The target is thioredoxin from Penicillium.

Target sequence: MPVKEITSMQDFNEALFTDGSVVVLDSWAKSSKPCEAIAPVMEELSEKFDHARFYKMDVGAVDDVAQELGISVTPTVLLFRDGLKITEVVGAHPKTIENAIHEALPSEIHGVGET

Starting binder: MSDKEIKEHLKKLRERYKRVAKGASLADRHWLLKQILQILAYLVAEYGKRKAVRKPLEDLFEFLQKQVKKVRKEAGDPDLLKDEVDDVEDAFNN

This is the structural model for those sequences.
Amino acid sequence: MPVKEITSMQDFNEALFTDGSVVVLDSWAKSSKPCEAIAPVMEELSEKFDHARFYKMDVGAVDDVAQELGISVTPTVLLFRDGLKITEVVGAHPKTIENAIHEALPSEIHGVGET
Amino acid sequence: MSDKEIKEHLKKLRERYKRVAKGASLADRHWLLKQILQILAYLVAEYGKRKAVRKPLEDLFEFLQKQVKKVRKEAGDPDLLKDEVDDVEDAFNN
């Protein structure tokens, strides 16, 4: 189970600064069918892109982080590199999420998932 | 965390900021400083009474305050990150 849960601002900041890897954050809400729909996709992507770090965050449980990030729609998947947001995907859009992760990784790393 | 791990974490935070801030926009530098100051406040609250790490924590804070001064001047806003700086100071005083 490679997708880790963010439960505090401290968890969020540690996730952003663990290393130079791409960080993928699934911001979700309880009882949201679109969020439920992408959860298995995020687990699949975490196995496909093992050079990226995958996290999930319940926006209702961690509202201070949600406010900091300006999240108003769930799901919103955010990508960070080196502590900076590089893109976000608003809504349950699995192929868009996958493409964003692919584009965020250096081209030499892409080869793991190209078979 | 061990003292060695804390010191290495502090070093990585400083080096990450230096690398990423080079060529970064004002907005990106502001965001990075905000996040790193929040991390530092937590680390000081948790580990700031350990003799071996107190000075490294203070050194990182001094470095960050210099960067905050640059961002304040560039933005024309002397109060940017005031709450975040105050939170670190408060953590040192506990």

Every structure and binding outcome here comes from computation, and nothing has been measured in the lab.

## Mutant 1: R16->K and L32->R

Binder R16, on helix 1, hydrogen bonds to the backbone of target L16 and rests against F17, D19 and D82. Binder L32, on helix 2, sits against target F17, G83 and L84. Introducing R16->K and L32->R decreases the predicted affinity, so the starting binder remains the working design.

The model finds no reliable placement for this mutant. A charge on the hydrophobic patch under position 32 is a plausible cause, though the two mutations can't be separated.

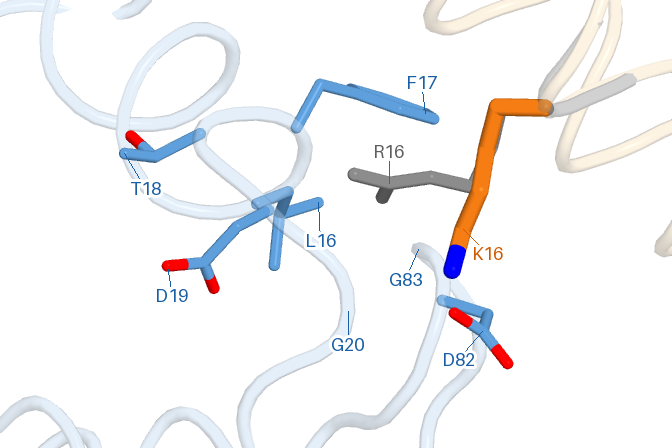
R16->K overlaid on the earlier pose, with the old side chain gray, the new one orange and target residues including L16, F17, D19 and D82 blue. Each close-up shows one of several predicted models, with close polar atoms joined by dashes; some don't hold up in repeat predictions, and the text doesn't count them.

## Mutant 2: V20->Y

Binder V20, on helix 1, lies against target D82 and L84. V20->Y is expected to weaken the complex and is not kept.

No convincing bound arrangement emerges. Tyrosine is much larger than valine, and there may be no room for its ring.

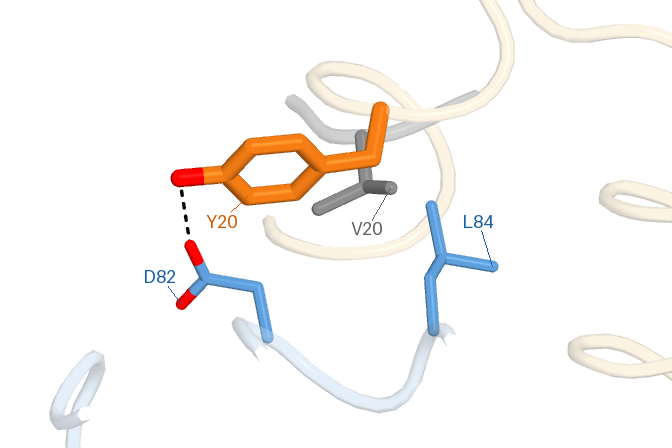
V20->Y beside target D82 and L84.

## Mutant 3: R16->T and Y42->D

Binder R16 reaches target L16, F17, D19 and D82, while Y42, on helix 2, touches and hydrogen bonds to target Q10. The binder is altered by R16->T and Y42->D, and its modelled grip tightens greatly. This becomes the working design.

T16 keeps only target F17 and D82, D42 touches Q10 without the hydrogen bond, and binder W31 loses contact with target L84 in this model. These losses don't explain the gain. Shorter side chains may let the helices settle better, but neither mutation can be credited alone.

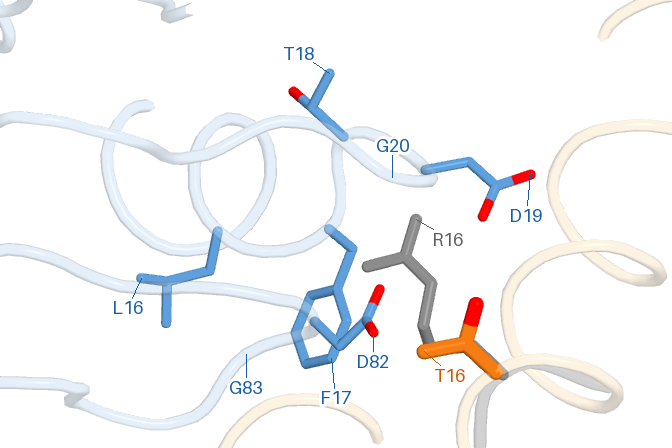
R16->T with target L16, F17, D19 and D82 nearby.

## Mutant 4: H9->K and Q35->P

Binder H9, on helix 1, has no consistent contact with the target, and Q35, on helix 2, leans on target F17. With H9->K and Q35->P, the predicted hold tightens, and both join the working design.

K9 forms a salt bridge with target E14, and P35 fits against target N13, L16 and F17. Proline usually strains a helix, so the added charge pair, the broader packing or both presumably outweigh that cost.

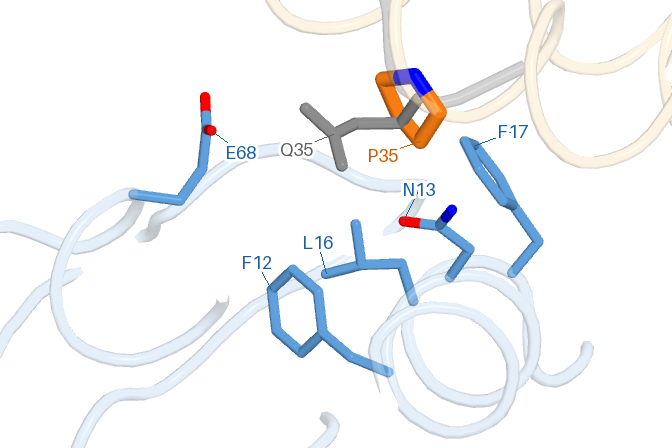
Q35->P among target F12, N13, L16, F17 and E68.

## Mutant 5: K9->M and L32->E

Binder K9 pairs with target E14, and L32 covers target F17, G83 and L84. With K9->M and L32->E introduced, the computed affinity falls sharply, and both are discarded.

The binding geometry becomes uncertain. Methionine cannot form the salt bridge, and glutamate brings a negative charge to a nonpolar patch near target D82. Either could do the damage, although both charges tried at position 32 have now appeared in weaker mutants.

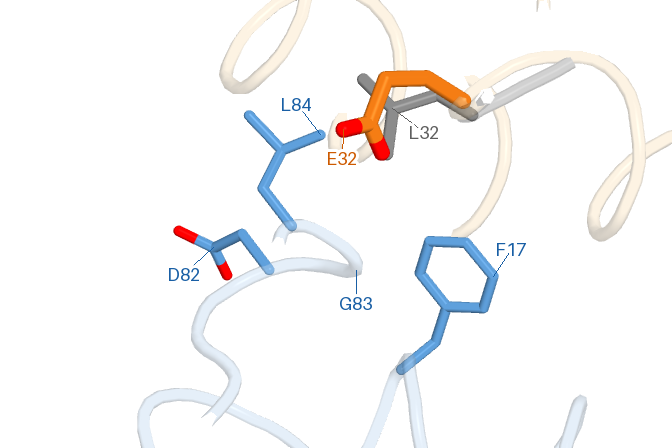
L32->E superimposed on the earlier pose, with target F17, D82, G83 and L84.

## Mutant 6: K12->L and Q38->N

In the working design, binder K12 on helix 1 makes a salt bridge with target D19, and Q38 on helix 2 hydrogen bonds to target N13. After K12->L and Q38->N, the binder is predicted to bind more loosely, so neither is kept.

L12 still touches D19 but has no charge to offer it. N38, one methylene shorter than glutamine, only grazes N13. Both polar interactions are gone, and either loss may matter.

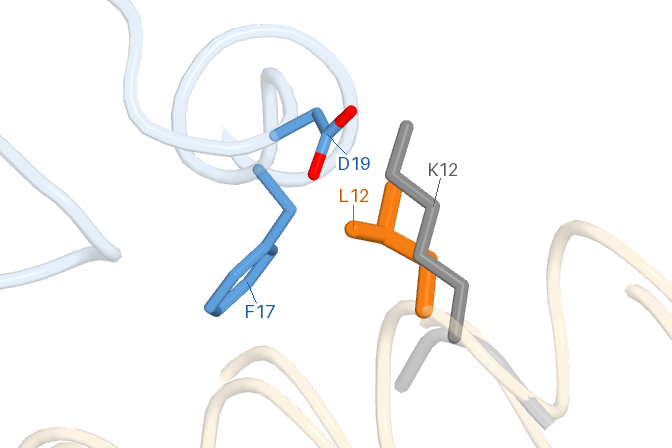
K12->L near target F17 and D19.

## Mutant 7: R19->H and P35->T

Binder R19, on helix 1, forms a salt bridge with target D82, and P35 contacts target N13, L16 and F17. Introducing R19->H and P35->T greatly decreases the predicted affinity. The working design stays as it is.

H19 makes no lasting contact, probably because histidine is shorter and mostly neutral. T35 retains N13 and F17 but lets go of L16. The lost salt bridge is a reasonable suspect, though it isn't tested alone.

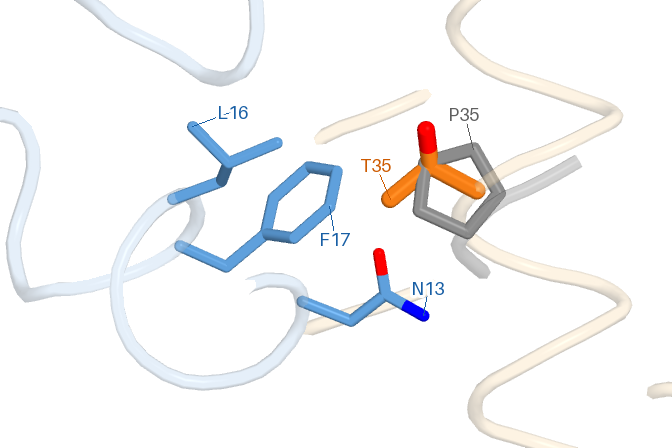
P35->T next to target N13, L16 and F17.

## Mutant 8: P35->Q and L57->M

Binder P35 sits on target N13, L16 and F17, while L57, on helix 3, has no regular contact with the target. The pair P35->Q and L57->M is expected to weaken the complex and is dropped.

The restored glutamine touches F17 and hydrogen bonds to target E68, but gives up N13 and L16. M57 stays out of the interface. This suggests that the neutral hydrogen bond doesn't repay the lost packing, although an effect of M57 on the binder's fold can't be excluded.

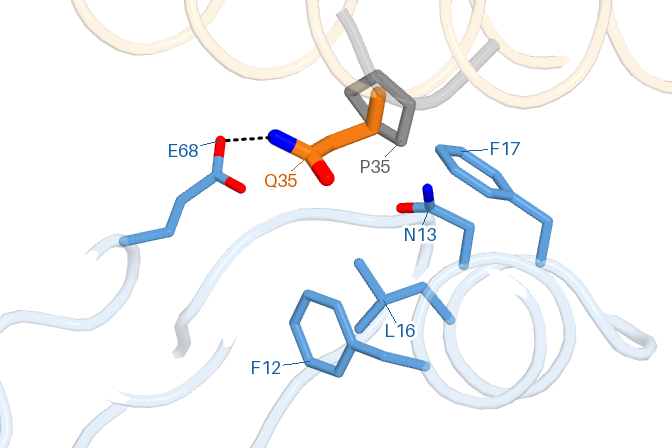
P35->Q with target F12, N13, L16, F17 and E68.

## Mutant 9: R19->I and V20->L

These helix 1 neighbors both meet target D82, R19 through a salt bridge and V20 through packing that extends to target L84. The binder is altered by R19->I and V20->L, and its predicted grip loosens greatly. Neither is carried forward.

The model cannot settle on a bound pose. Isoleucine removes the charge that complements D82 and leucine adds bulk beside it, so there are two possible causes.

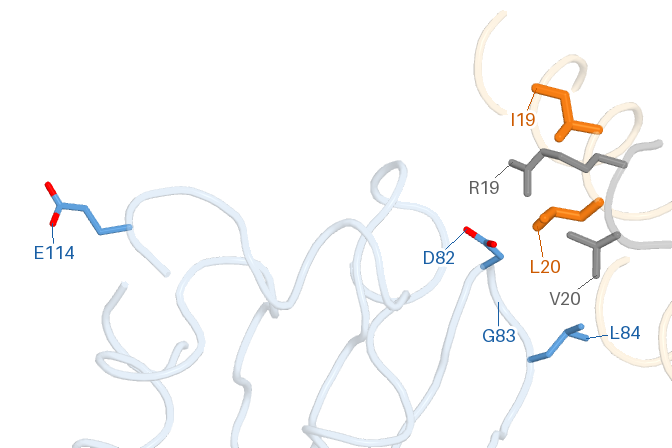
V20->L and R19->I with target D82, G83, L84 and E114.

## Mutant 10: V20->L

Here binder V20, against target D82 and L84, changes while R19 stays in place. With V20->L, the modelled hold loosens greatly, and valine is retained.

Again there is no dependable pose. Leucine is enough to cause this by itself, so the previous mutant says little about R19->I. Even one extra carbon, with different branching, seems too much for this spot.

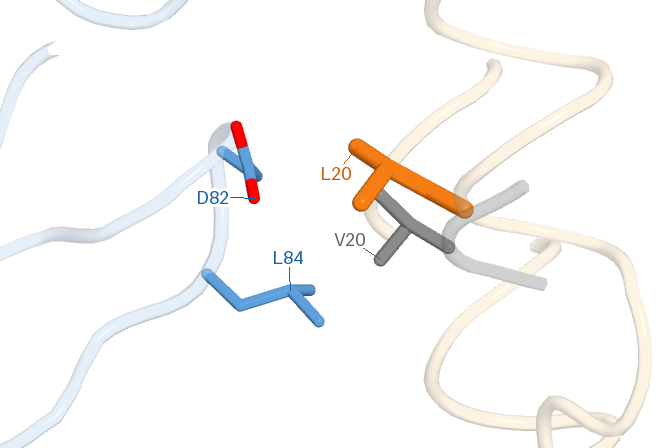
V20->L against target D82 and L84.

## Mutant 11: P35->F

Binder P35 nestles against target N13, L16 and F17. With P35->F introduced, the computed affinity falls steeply, and the working design keeps proline.

The mutant has no well-defined position on the target. An aromatic partner for F17 sounds attractive, but a broad, rigid ring may not fit between the two surfaces.

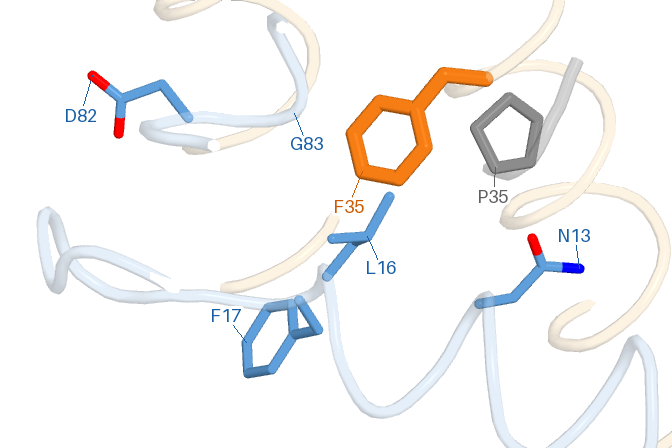
P35->F near target N13, L16, F17, D82 and G83.

## Mutant 12: L32->I

Binder L32 spans target F17, G83 and L84. After L32->I, the binder is predicted to bind more loosely, so leucine stays.

I32 keeps only F17. The two side chains have the same size and similar hydrophobicity, which points to shape. Isoleucine branches closer to the backbone and apparently cannot cover G83 and L84 as well.

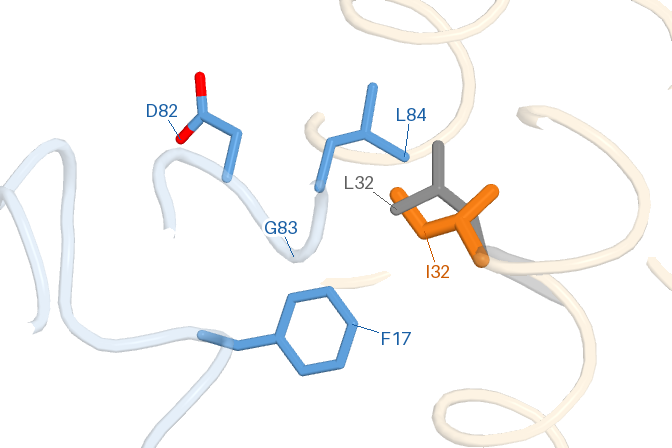
L32->I facing target F17, D82, G83 and L84.

## Mutant 13: L13->V

Binder L13, on helix 1, rests on target F17. Introducing L13->V greatly decreases the predicted affinity, and the mutation is dropped.

V13 no longer reaches the target consistently. The shorter side chain probably leaves a gap beside F17, a ring that the binder surrounds from both helix 1 and helix 2.

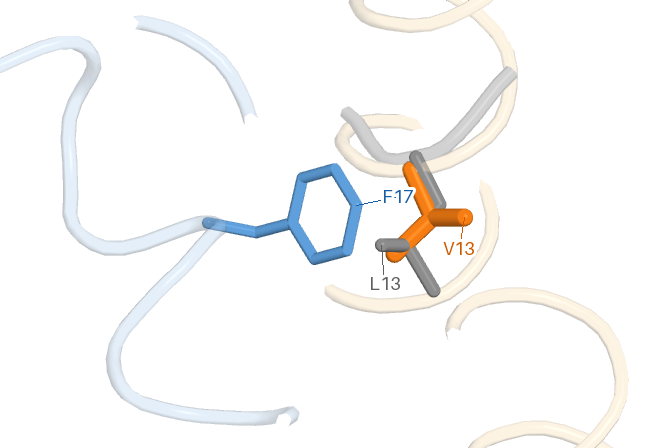
L13->V beside target F17.

## Mutant 14: D28->W

Binder D28, on helix 2, lies against target L84. D28->W is expected to weaken the complex severely and is not adopted.

The model gives no trustworthy pose. A hydrophobic residue might seem a better neighbor for leucine, but the indole may be too large. Losing the aspartate could also matter, since that residue often stabilizes the first turn of a helix.

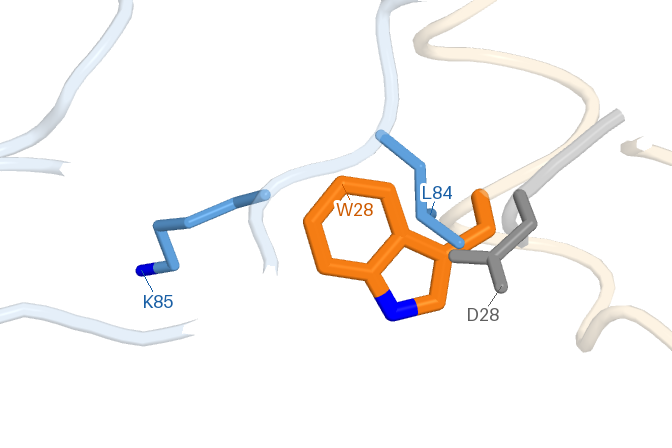
D28->W by target L84 and K85.

## Mutant 15: W31->G and D42->H

In the working design's model, binder W31 on helix 2 contacts target F12, E68, L69 and L84 and hydrogen bonds to the backbone of G83. Binder D42 only brushes target Q10. The binder is altered by W31->G and D42->H, and its computed grip loosens greatly. Both are set aside.

G31 is left with a faint contact to G83, while H42 rests on Q10. Losing the indole's broad surface and hydrogen bond is the likelier cause, and glycine may also destabilize the helix, but a contribution from H42 remains possible.

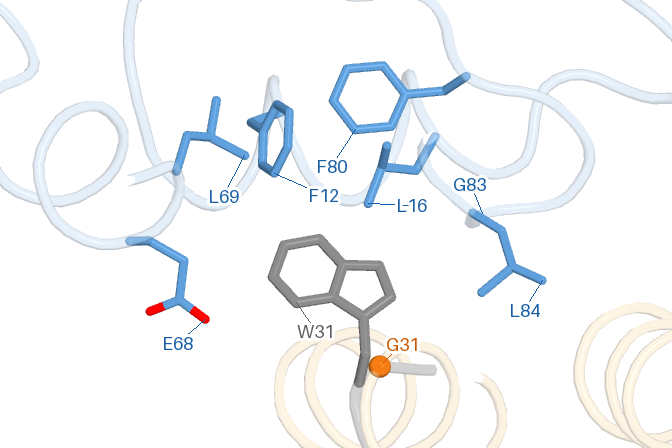
W31->G among target F12, L16, E68, L69, F80, G83 and L84.

## Mutant 16: V20->H

Binder V20 occupies the spot against target D82 and L84. With V20->H, the predicted hold loosens greatly, so valine stays.

H20 touches both residues and even adds a hydrogen bond to D82, so the contacts alone don't account for the drop. Like tyrosine and leucine, though, histidine is larger than valine, and crowding would fit all three results.

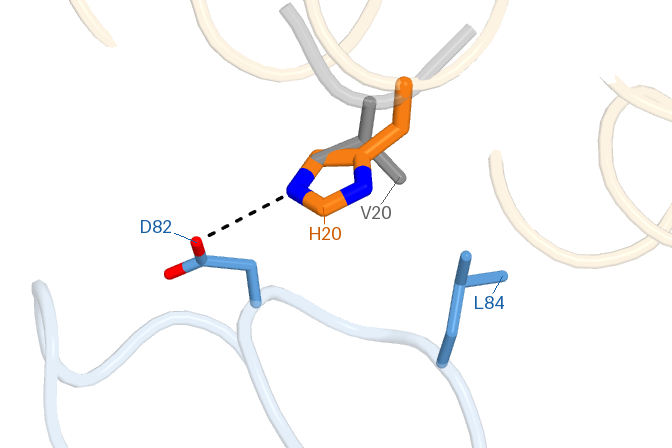
V20->H alongside target D82 and L84.

## Mutant 17: W31->L and L32->V

Binder W31 stretches from target F12, E68 and L69 to G83 and L84, and its neighbor L32 covers target F17, G83 and L84. With W31->L and L32->V introduced, the computed affinity falls, and the working design is unchanged.

L31 makes only slight contact with L84, and V32 keeps F17 and L84 but loses G83. Binder V20 also comes off target L84, and binder K34 stops packing against target E68. Hydrophobicity alone seems insufficient when smaller side chains leave this region underfilled.

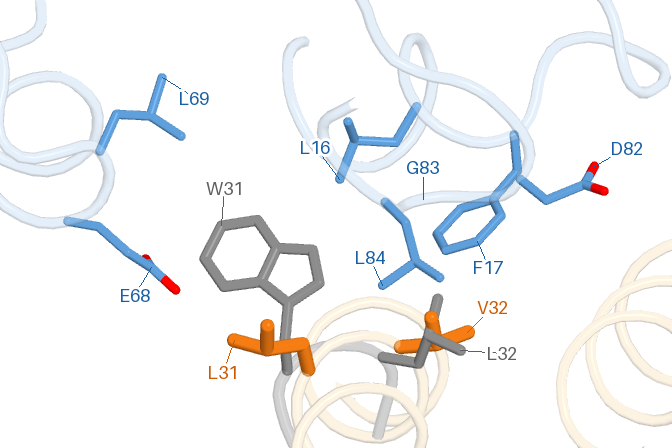
W31->L and L32->V with target L16, F17, E68, L69, G83 and L84.

## Mutant 18: T16->F and D28->N

Binder T16 touches target F17 and D82, and D28 touches target L84. After T16->F and D28->N, the binder is predicted to bind much more loosely, and neither is kept.

Both new residues keep the same partners, but binder L13 loses target F17. The new ring may be displacing L13, whose shortening was costly in mutant 13. Removing the charge at position 28 could contribute too.

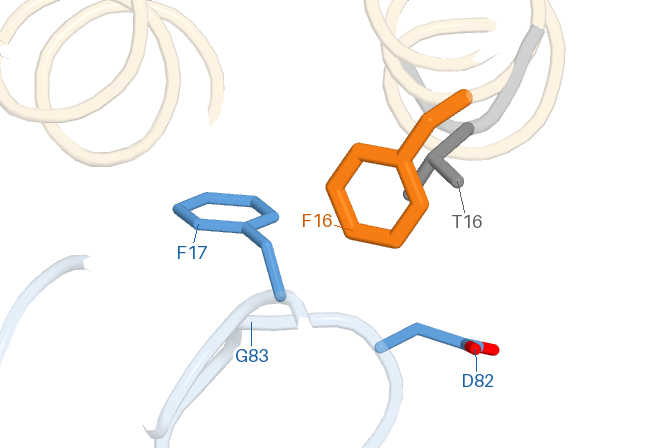
T16->F near target F17, D82 and G83.

## Mutant 19: P35->R

Binder P35 packs against target N13, L16 and F17 but has no polar side-chain group. Introducing P35->R greatly increases the predicted affinity, and this becomes the working design.

R35 keeps L16 and F17, hydrogen bonds to N13 and adds a salt bridge with target E68. Binder K34 stops packing against E68 but still pairs with its charge. Arginine seems to combine proline's coverage with glutamine's reach, its flexible stem lying where a rigid phenyl ring apparently cannot. It should also suit the helix better than proline.

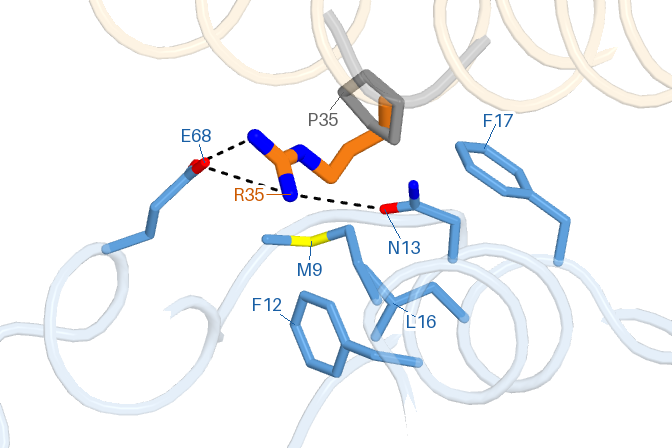
P35->R among target M9, F12, N13, L16, F17 and E68.

## What the predictions favor

The best design overall is mutant 19, which differs from the start by H9->K, R16->T, Q35->R and Y42->D and is predicted to bind much more tightly.

Final binder: MSDKEIKEKLKKLRETYKRVAKGASLADRHWLLKRILQILADLVAEYGKRKAVRKPLEDLFEFLQKQVKKVRKEAGDPDLLKDEVDDVEDAFNN

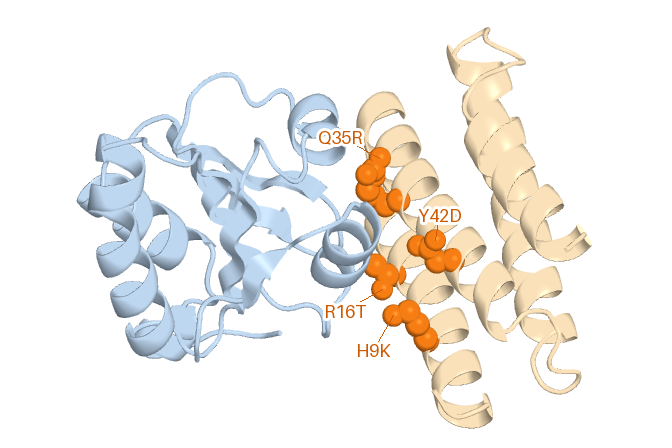
The whole final complex, with the target pale blue, the binder pale orange and the side chains that differ from the start as orange spheres.

The predictions favor a closely fitted hydrophobic center around target F17 and L84. Binder L13 and L32 both do best as leucine, supported on F17 by the untested I36 and I39. Position 20 favors a small valine against target D82 and L84. Tryptophan at 31 covers target F12 and L69 and bonds to the G83 backbone, though it was only replaced in double mutants.

Around that center, the models favor positive side chains facing the target's acids: binder K9 with E14, R19 with D82, and K34 and R35 with E68. The evidence is clearest for R35, which was introduced alone and both packs and pairs charges. Binder K12 near target D19, Q38 reaching target N13, and the compact T16 and D42 are worth keeping, with the caution that each was tested alongside another mutation.

The predictions argue against anything larger than valine at 20, tryptophan at 28, phenylalanine at 35, and beta-branched substitutes for leucine at 13 or 32. Less conclusively, they also disfavor a charge at 32, a smaller residue at 31 and an aromatic ring at 16.